The target is an ankyrin repeat domain-containing protein from Gordonia.

Target sequence: MNRDELHYAALENDIAQLAKLLEAGTDPNVRDKADWAPLHFAAQDNSFDTAQALVQAGADVNARNDHGNVPLWVAIMKGARRGETYVPMIKLLQEAGTDLQAPNNSGNNIVKMLGNVAWGNPDIMALFKDELPAS

Starting binder: RRRYDEPDDPAERDRLFREIAAEARRIGPGAYVFAVEYYKMSRTEEDVEELREIVRDMAEAAAQ

In silico complex, binder last:
């Protein structure tokens, strides 16, 4: 019916509604007008349980929204001030196979963005120490 | 459930962002790129105020 239902369940960490929609055959990769997949919204709000369920149901961790951004990009940018609470989300998306080198529509990728910006969450930076230059 | 389909007034978000962008430019080109990329995904004034706090954290880190 409303294609937004899976997006809202993902955003709100509503695992019961998410499971219901997936069991009813809703595609975990449906896109809104801005090409956001449900996994982008789960990443945005740190909704770990729905993100995990979406990945297990076949959500594309490399889904690109209208700016070419993958869900992990959204999680990292939203976790800039709250990164210690976002570590499980970031690990989930990284371990599920996010391509850290794939550029968005502006030519930036996750590694390049973190290396070019002195934003201050050491827990997130530590997750990427092998990809980042020594500071 | 309308907050994701109906962004806040773009003129007010743009006004808030212009102040943030000026601060990001003073920090450096990397901070400015981050601020622009963050703003592109923002839908509400709350999103833009969060960006303001991130840029202020960057400024504090750069001053050290």
């Amino acid at each position: 019916m409303n294609r937004d239902e899976l997006h809202y369940a993902a955003l709100e960490n509503d695992i019961a509604q998410l499971a219901k929609l997936l069991e009813a055959g809703t595609d975990p990769n449906v896109r809104d007008k801005a090409d956001w997949a449900p996994l982008h919204f789960a990443a945005q709000d740190n909704s770990f349980d729905t993100a995990q369920a979406l990945v297990q149901a076949g959500a594309d961790v490399n889904a690109r929204n209208d700016h070419g951004n993958v869900p992990l990009w959204v999680a990292i940018m939203k976790g800039a001030r709250r990164g210690e609470t976002y570590v499980p989300m970031i690990k989930l998306l990284q371990e599920a196979g996010t391509d850290l080198q794939a550029p968005n529509n502006s030519g930036n990728n996750i590694v390049k963005m973190l290396g070019n910006v002195a934003w201050g969450n050491p827990d997130i930076m530590a997750l990427f120490k092998d990809e980042l230059p020594a500071s | 459930r309308r907050r994701y389909d109906e962004p806040d007034d773009p003129a007010e978000r743009d006004r808030l962002f212009r102040e943030i962008a000026a601060e990001a430019r003073r920090i450096g080109p990397g901070a400015y790129v981050f601020a622009v990329e963050y703003y592109k995904m923002s839908r509400t004034e709350e999103d833009v105020e969060e960006l303001r706090e991130i840029v202020r954290d960057m400024a504090e880190a750069a001053a050290q």

All structures and binding outcomes here are computed predictions, not measurements.

## Design 1

Q: The starting binder is our parent sequence. Its F34 rests on target M77, M113 and W119, and its E50 pairs with target R82. How does an F34H/E50S variant bind by comparison?

A: More weakly, by prediction, and with no reliable pose. Losing a hydrophobic ring, a salt bridge or both may be responsible.

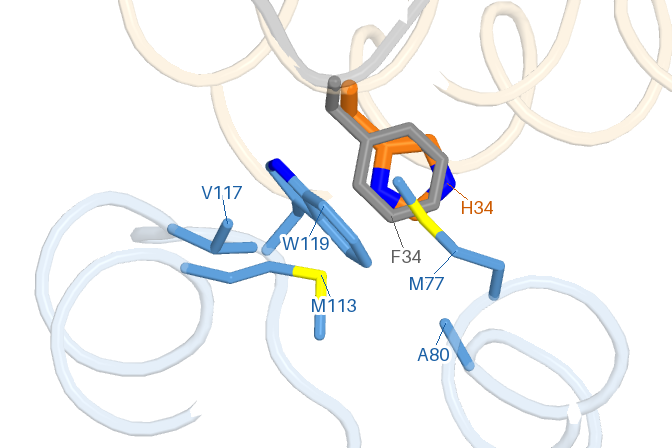
F34H near target M77, M113 and W119, with old side chains gray, new ones orange and target residues blue. In every panel, a dashed line is a polar contact in that particular model; only those that persist from model to model count as bonds in the text.

## Design 2

Q: Binder R2 and R3 graze target Y8, while E37 lies against target W73 and M113 and hydrogen-bonds to N104 and N108. Can R2G/R3M/E37F out-bind the parent sequence?

A: No, it is predicted to fall far short, and its placement is uncertain. Phenylalanine cannot make glutamate's hydrogen bonds, a plausible cause.

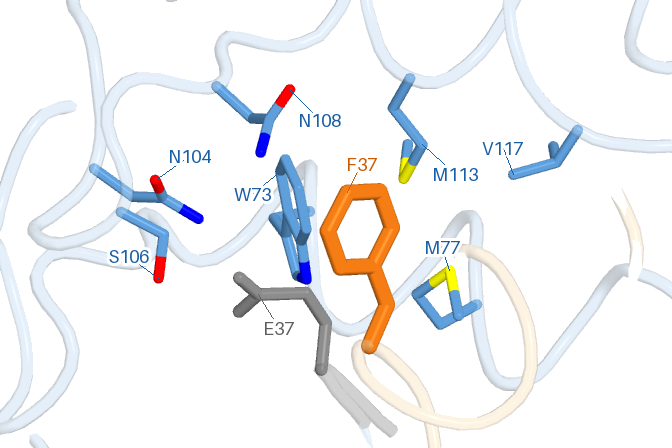
E37F near target W73, N104 and N108.

## Design 3

Q: Binder R2 and A31 brush target Y8 and N116, respectively, and F34 covers the M77/M113/W119 patch. What is the consequence of R2N/A31V/F34R?

A: Reduced predicted binding, without a trustworthy pose. A charged arginine probably suits that greasy patch poorly.

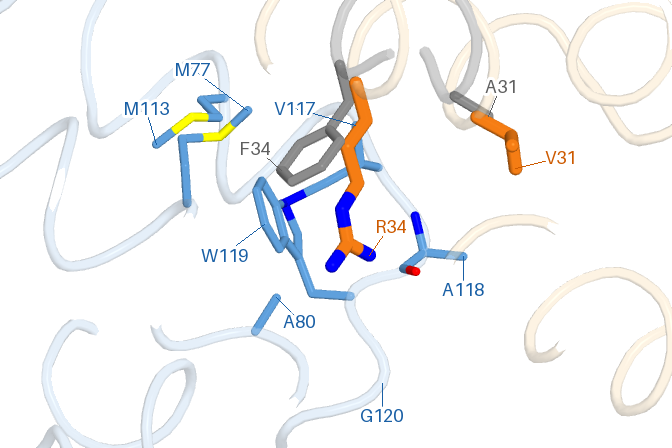
F34R and A31V near target M77, M113 and W119.

## Design 4

Q: Binder Y4 leans on target Y8 and F41, and R43 forms a salt bridge with target D32. Does Y4G/R43Q help, hurt or do neither?

A: It is about neutral in the prediction, so the parent sequence stays. Neither new residue holds a contact. The old ones may have added little, or their loss may be offset by moving binder D5 away from the like-charged target D4.

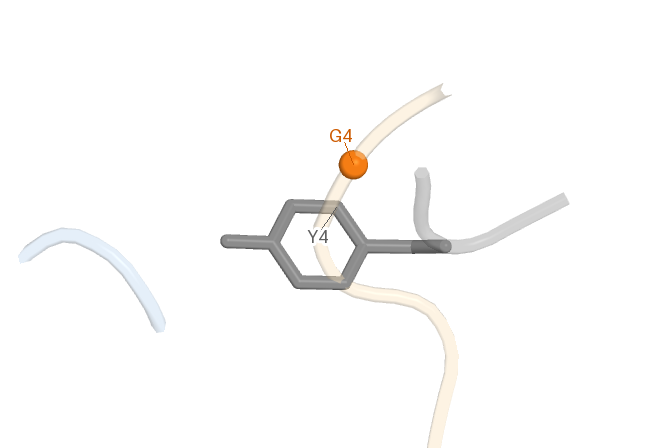
Y4G, with the old binder laid onto the new pose and no target residue close enough to draw.

## Design 5

Q: Binder M41 sits against target V74, M77 and K78, and R43 pairs with target D32. Should we prioritize M41L/R43E?

A: Yes, predicted binding rises, and this becomes the parent sequence. L41 keeps all three partners, while E43 only skims target R3. Leucine may fill the same space with less flexibility, but the two substitutions are not tested separately.

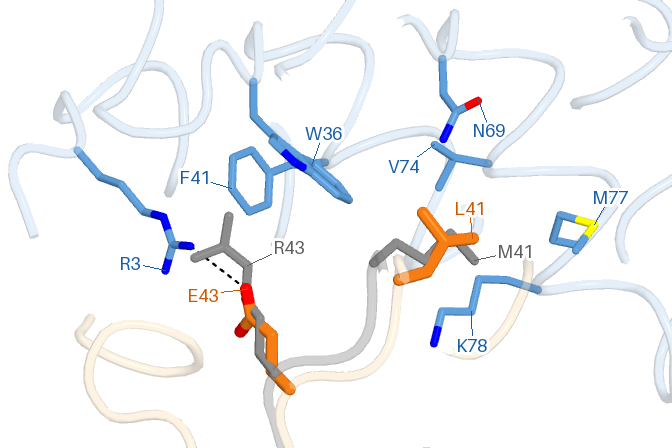
M41L and R43E near target R3, V74, M77 and K78.

## Design 6

Q: Binder Y38 rests on target M77, and E43 lightly meets target R3. How does Y38G/E43L compare with the parent sequence?

A: It is predicted to bind far more weakly, with no dependable pose. Glycine removes the ring and tends to loosen helices, and either effect could matter.

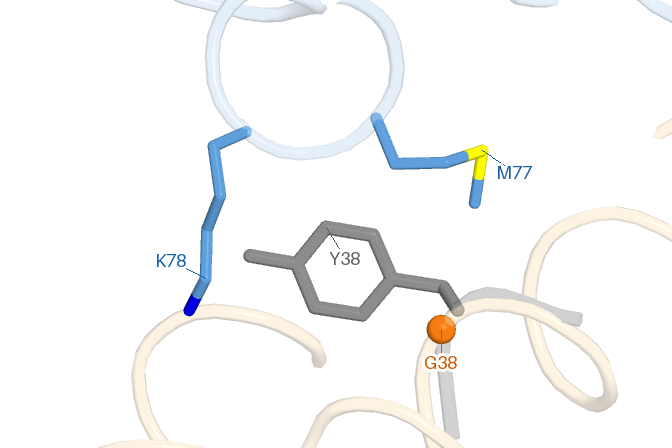
Y38G near target M77 and K78.

## Design 7

Q: Binder F34 contacts target M77, M113, V117 and W119, E43 grazes target R3, and M58 lies on target W119. Can F34H/E43Q/M58V out-bind the parent sequence?

A: No, the prediction falls short. H34 keeps only M77 and W119, Q43 has no lasting partner, and V58 meets target A118 instead. Thinner hydrophobic cover around W119 is a likely cost.

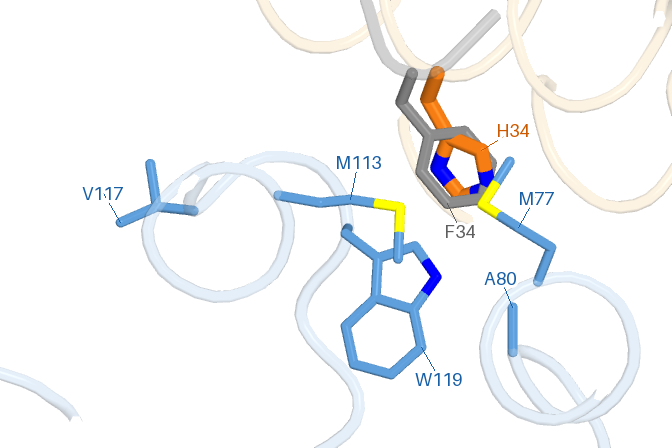
F34H near target M77, M113, V117 and W119.

## Design 8

Q: Binder Y4 now only brushes target R3, F41 and Q44, and D57 pairs with target R81. What does Y4G/D57E do to binding?

A: Predicted binding is enhanced, and both substitutions enter the parent sequence. G4 makes no stable contact. E57 keeps the salt bridge and also lies along R81, which binder E50 now pairs with too. Glutamate's extra reach may explain the gain, though Y4G could contribute.

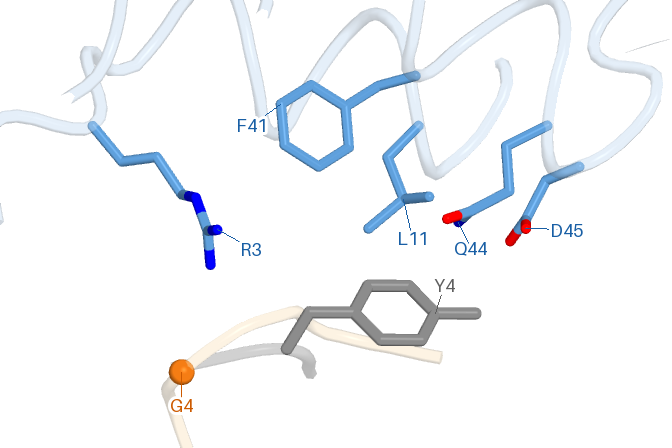
Y4G near target R3, F41 and Q44.

## Design 9

Q: Binder R2 pairs with target E12, and E37 touches target W73 while hydrogen-bonding to N104 and N108. How do we rate R2K/E37F?

A: It hurts predicted binding badly and leaves the pose unresolved. Lysine preserves the charge, so suspicion falls again on E37F.

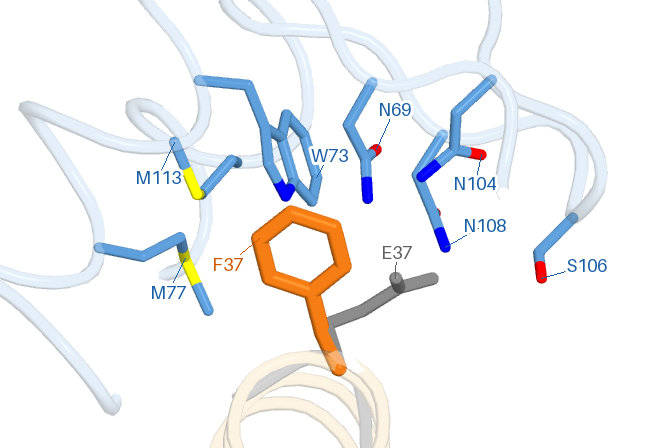
E37F near target W73, N104 and N108, with the variant laid onto the earlier pose.

## Design 10

Q: Binder F34 contacts target M77, A80 and W119, while E43 and E57 form salt bridges with target R3 and R81, respectively. Is F34Y/E43M/E57I worth prioritizing?

A: No, predicted binding falls sharply. Y34 hydrogen-bonds to the M77 backbone and touches M113 but leaves W119, which I57 now meets. M43 finds no partner. The new contacts apparently cannot repay the lost packing and salt bridges.

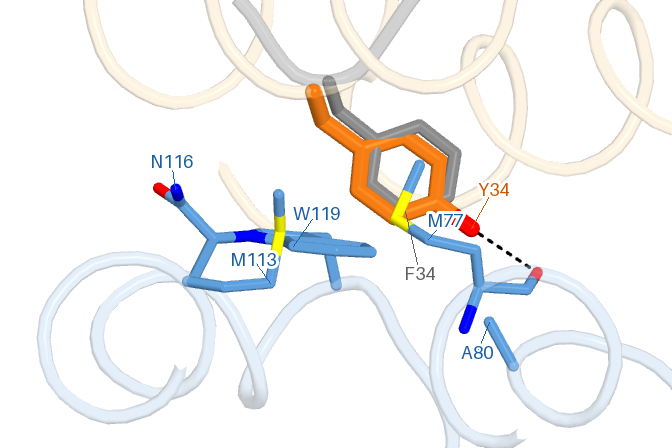
F34Y near target M77, M113 and W119.

## Design 11

Q: Binder G4 has no regular partner, E37 bonds to target N104 and N108, and E50 pairs with target R81 and R82. How does G4W/E37S/E50W bind relative to the parent sequence?

A: Far more weakly, and in a different pose, according to the model. W4 meets target D32 and K33, S37 skims A118, and W50 lands on Q44, V74, M77 and K78. The two glutamates may have kept the binder in register.

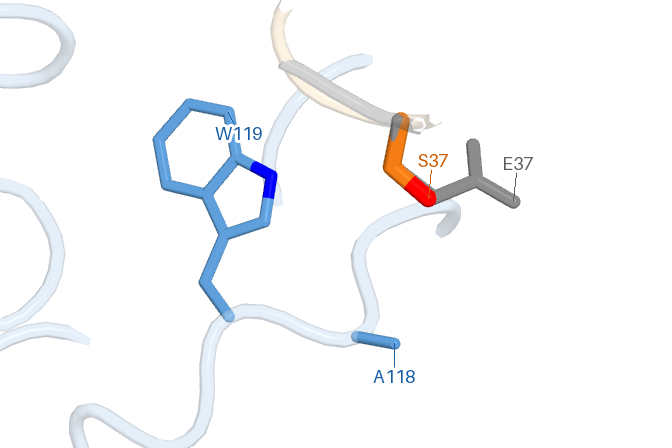
E37S near target A118 and W119, with the old binder laid onto the new pose.

## Design 12

Q: Binder V33 grazes target N108, and F34 sits on target M77, A80 and W119. Can V33A/F34E beat the parent sequence?

A: No, it is predicted to trail far behind, with no convincing pose. Burying a carboxylate among nonpolar groups is probably costly.

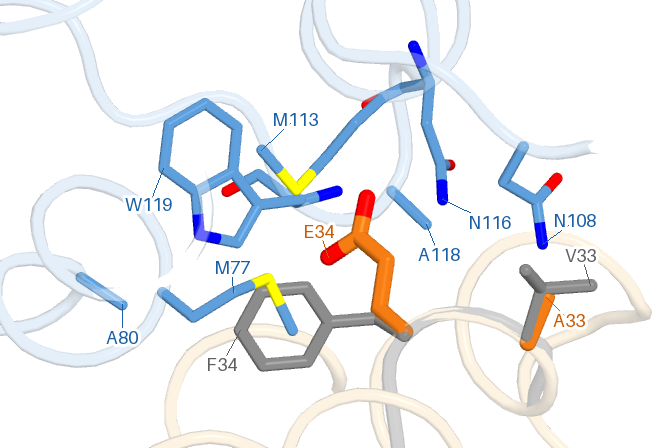
F34E and V33A near target M77, N108 and W119, with the variant laid onto the earlier pose.

## Design 13

Q: Binder R1 brushes target L11, Q44 and D45, the G30 backbone bonds to target N116, and F34 covers target M77, A80 and W119. What follows from R1Y/G30S/F34I?

A: Greatly reduced predicted binding. Y1 gains target R3, W36 and F41 plus a backbone bond to Q44, and S30 keeps its bond. I34 touches N116 and W119 but loses M77 and A80, suggesting that hydrophobicity needs the right shape.

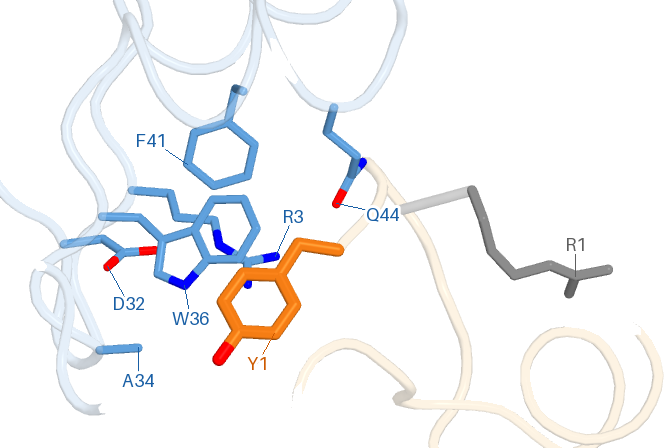
R1Y near target R3, W36, F41 and Q44, with the old binder laid onto the new pose.

## Design 14

Q: Binder R1 skims target L11, Q44 and D45, and binder R3 lies against the target's own R3. Is R1E/R3Y helpful, harmful or neutral?

A: Very harmful, by prediction. Neither new residue stays in contact. Target D45 may repel E1, although the slight original contacts hardly explain so large a drop.

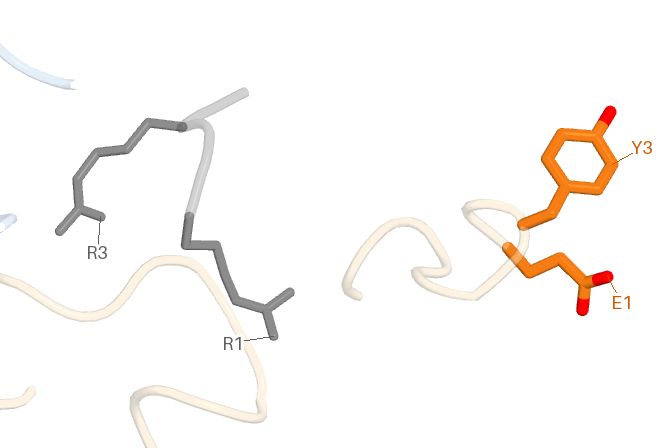
R3Y and R1E, with the old binder laid onto the new pose and no target residue close enough to draw.

## Design 15

Q: Binder L41 contacts target V74, M77 and K78, and E43 pairs with target R3. Should L41Q/E43F be a priority?

A: No, predicted binding drops steeply. Q41 keeps V74 and M77, F43 has no steady partner, and binder F34 slips off target W119. A polar amide may fit poorly where methionine and leucine sat, and the salt bridge is also gone.

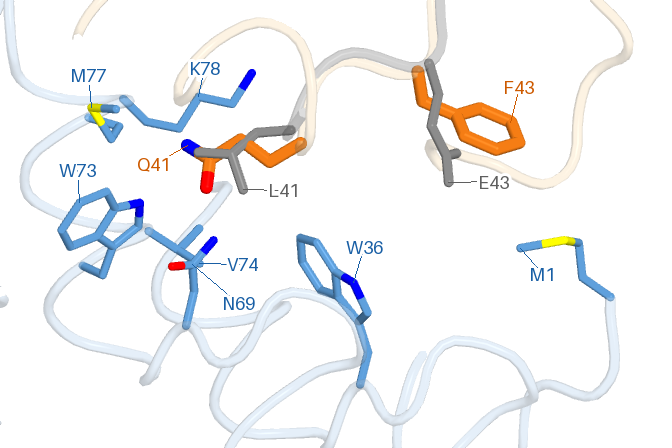
L41Q and E43F near target V74, M77 and K78.

## Design 16

Q: Binder R3 and E43 both engage target R3, and E50 pairs with target R81 and R82. How does R3K/E43P/E50Q bind by comparison?

A: Far more weakly in the prediction, with its position in doubt. Removing two acids that face arginines is a likely cause, and proline may also distort the loop.

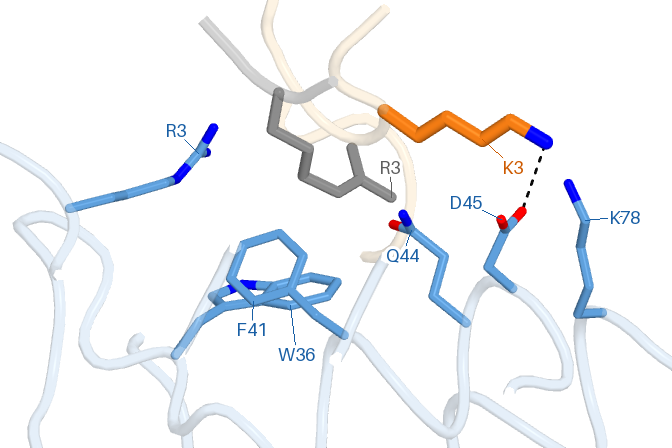
R3K near target R3, W36 and F41.

## Design 17

Q: Binder R3 lies against target R3, while E23 and E45 have no consistent target contact. Can R3F/E23L/E45V out-bind the parent sequence?

A: Yes, the prediction says it can, and all three are kept. The pose shifts, F3 settles on target H7, Y8 and F41, and binder E37 adds a hydrogen bond to target S106. E43 loses its salt bridge. Trading a like-charge encounter for aromatic packing plausibly helps, but L23 and V45, though making no steady contact, could act indirectly.

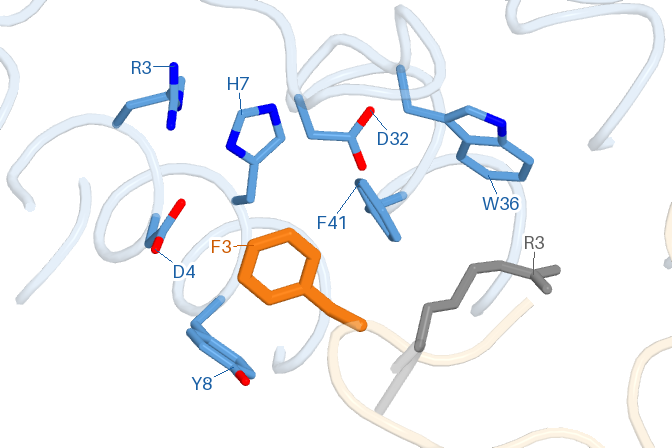
R3F near target H7, Y8 and F41.

## What the predictions favor

Design 17 is the best overall, with a confidently modelled interface and far better predicted binding than the start. It carries R3F, Y4G, E23L, M41L, R43E, E45V and D57E.

Final binder: RRFGDEPDDPAERDRLFREIAALARRIGPGAYVFAVEYYKLSETVEDVEELREIVREMAEAAAQ

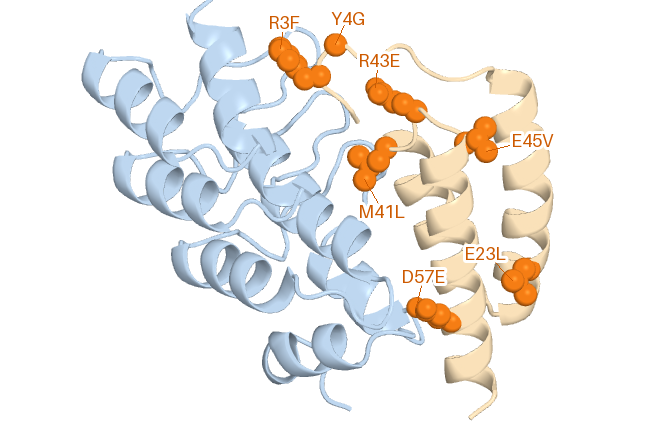
The final complex, with the target pale blue, the binder pale orange and side chains that differ from the start as orange spheres.

Because substitutions always came in groups, each preference is an inference. The predictions favor a hydrophobic core of binder F34, Y38, L41 and M58 around target M77 and W119. Beside it, binder E37 hydrogen-bonds to target N104, S106 and N108, and K40 also bonds to S106.

Target R81 and R82 appear to want acidic partners, supplied by binder E50, E57 and E60. At the binder's N-terminus, R1 and R2 pair with target D32 and D45, while F3 meets an aromatic patch. Position 4 needs no side chain.

The predictions argue against replacing F34 or E37, putting glycine at 38, glutamine at 41 or an acid at 1, and removing the acids at 50 and 57. Every design that replaced E43 also fared worse, although its salt bridge is absent from the final model.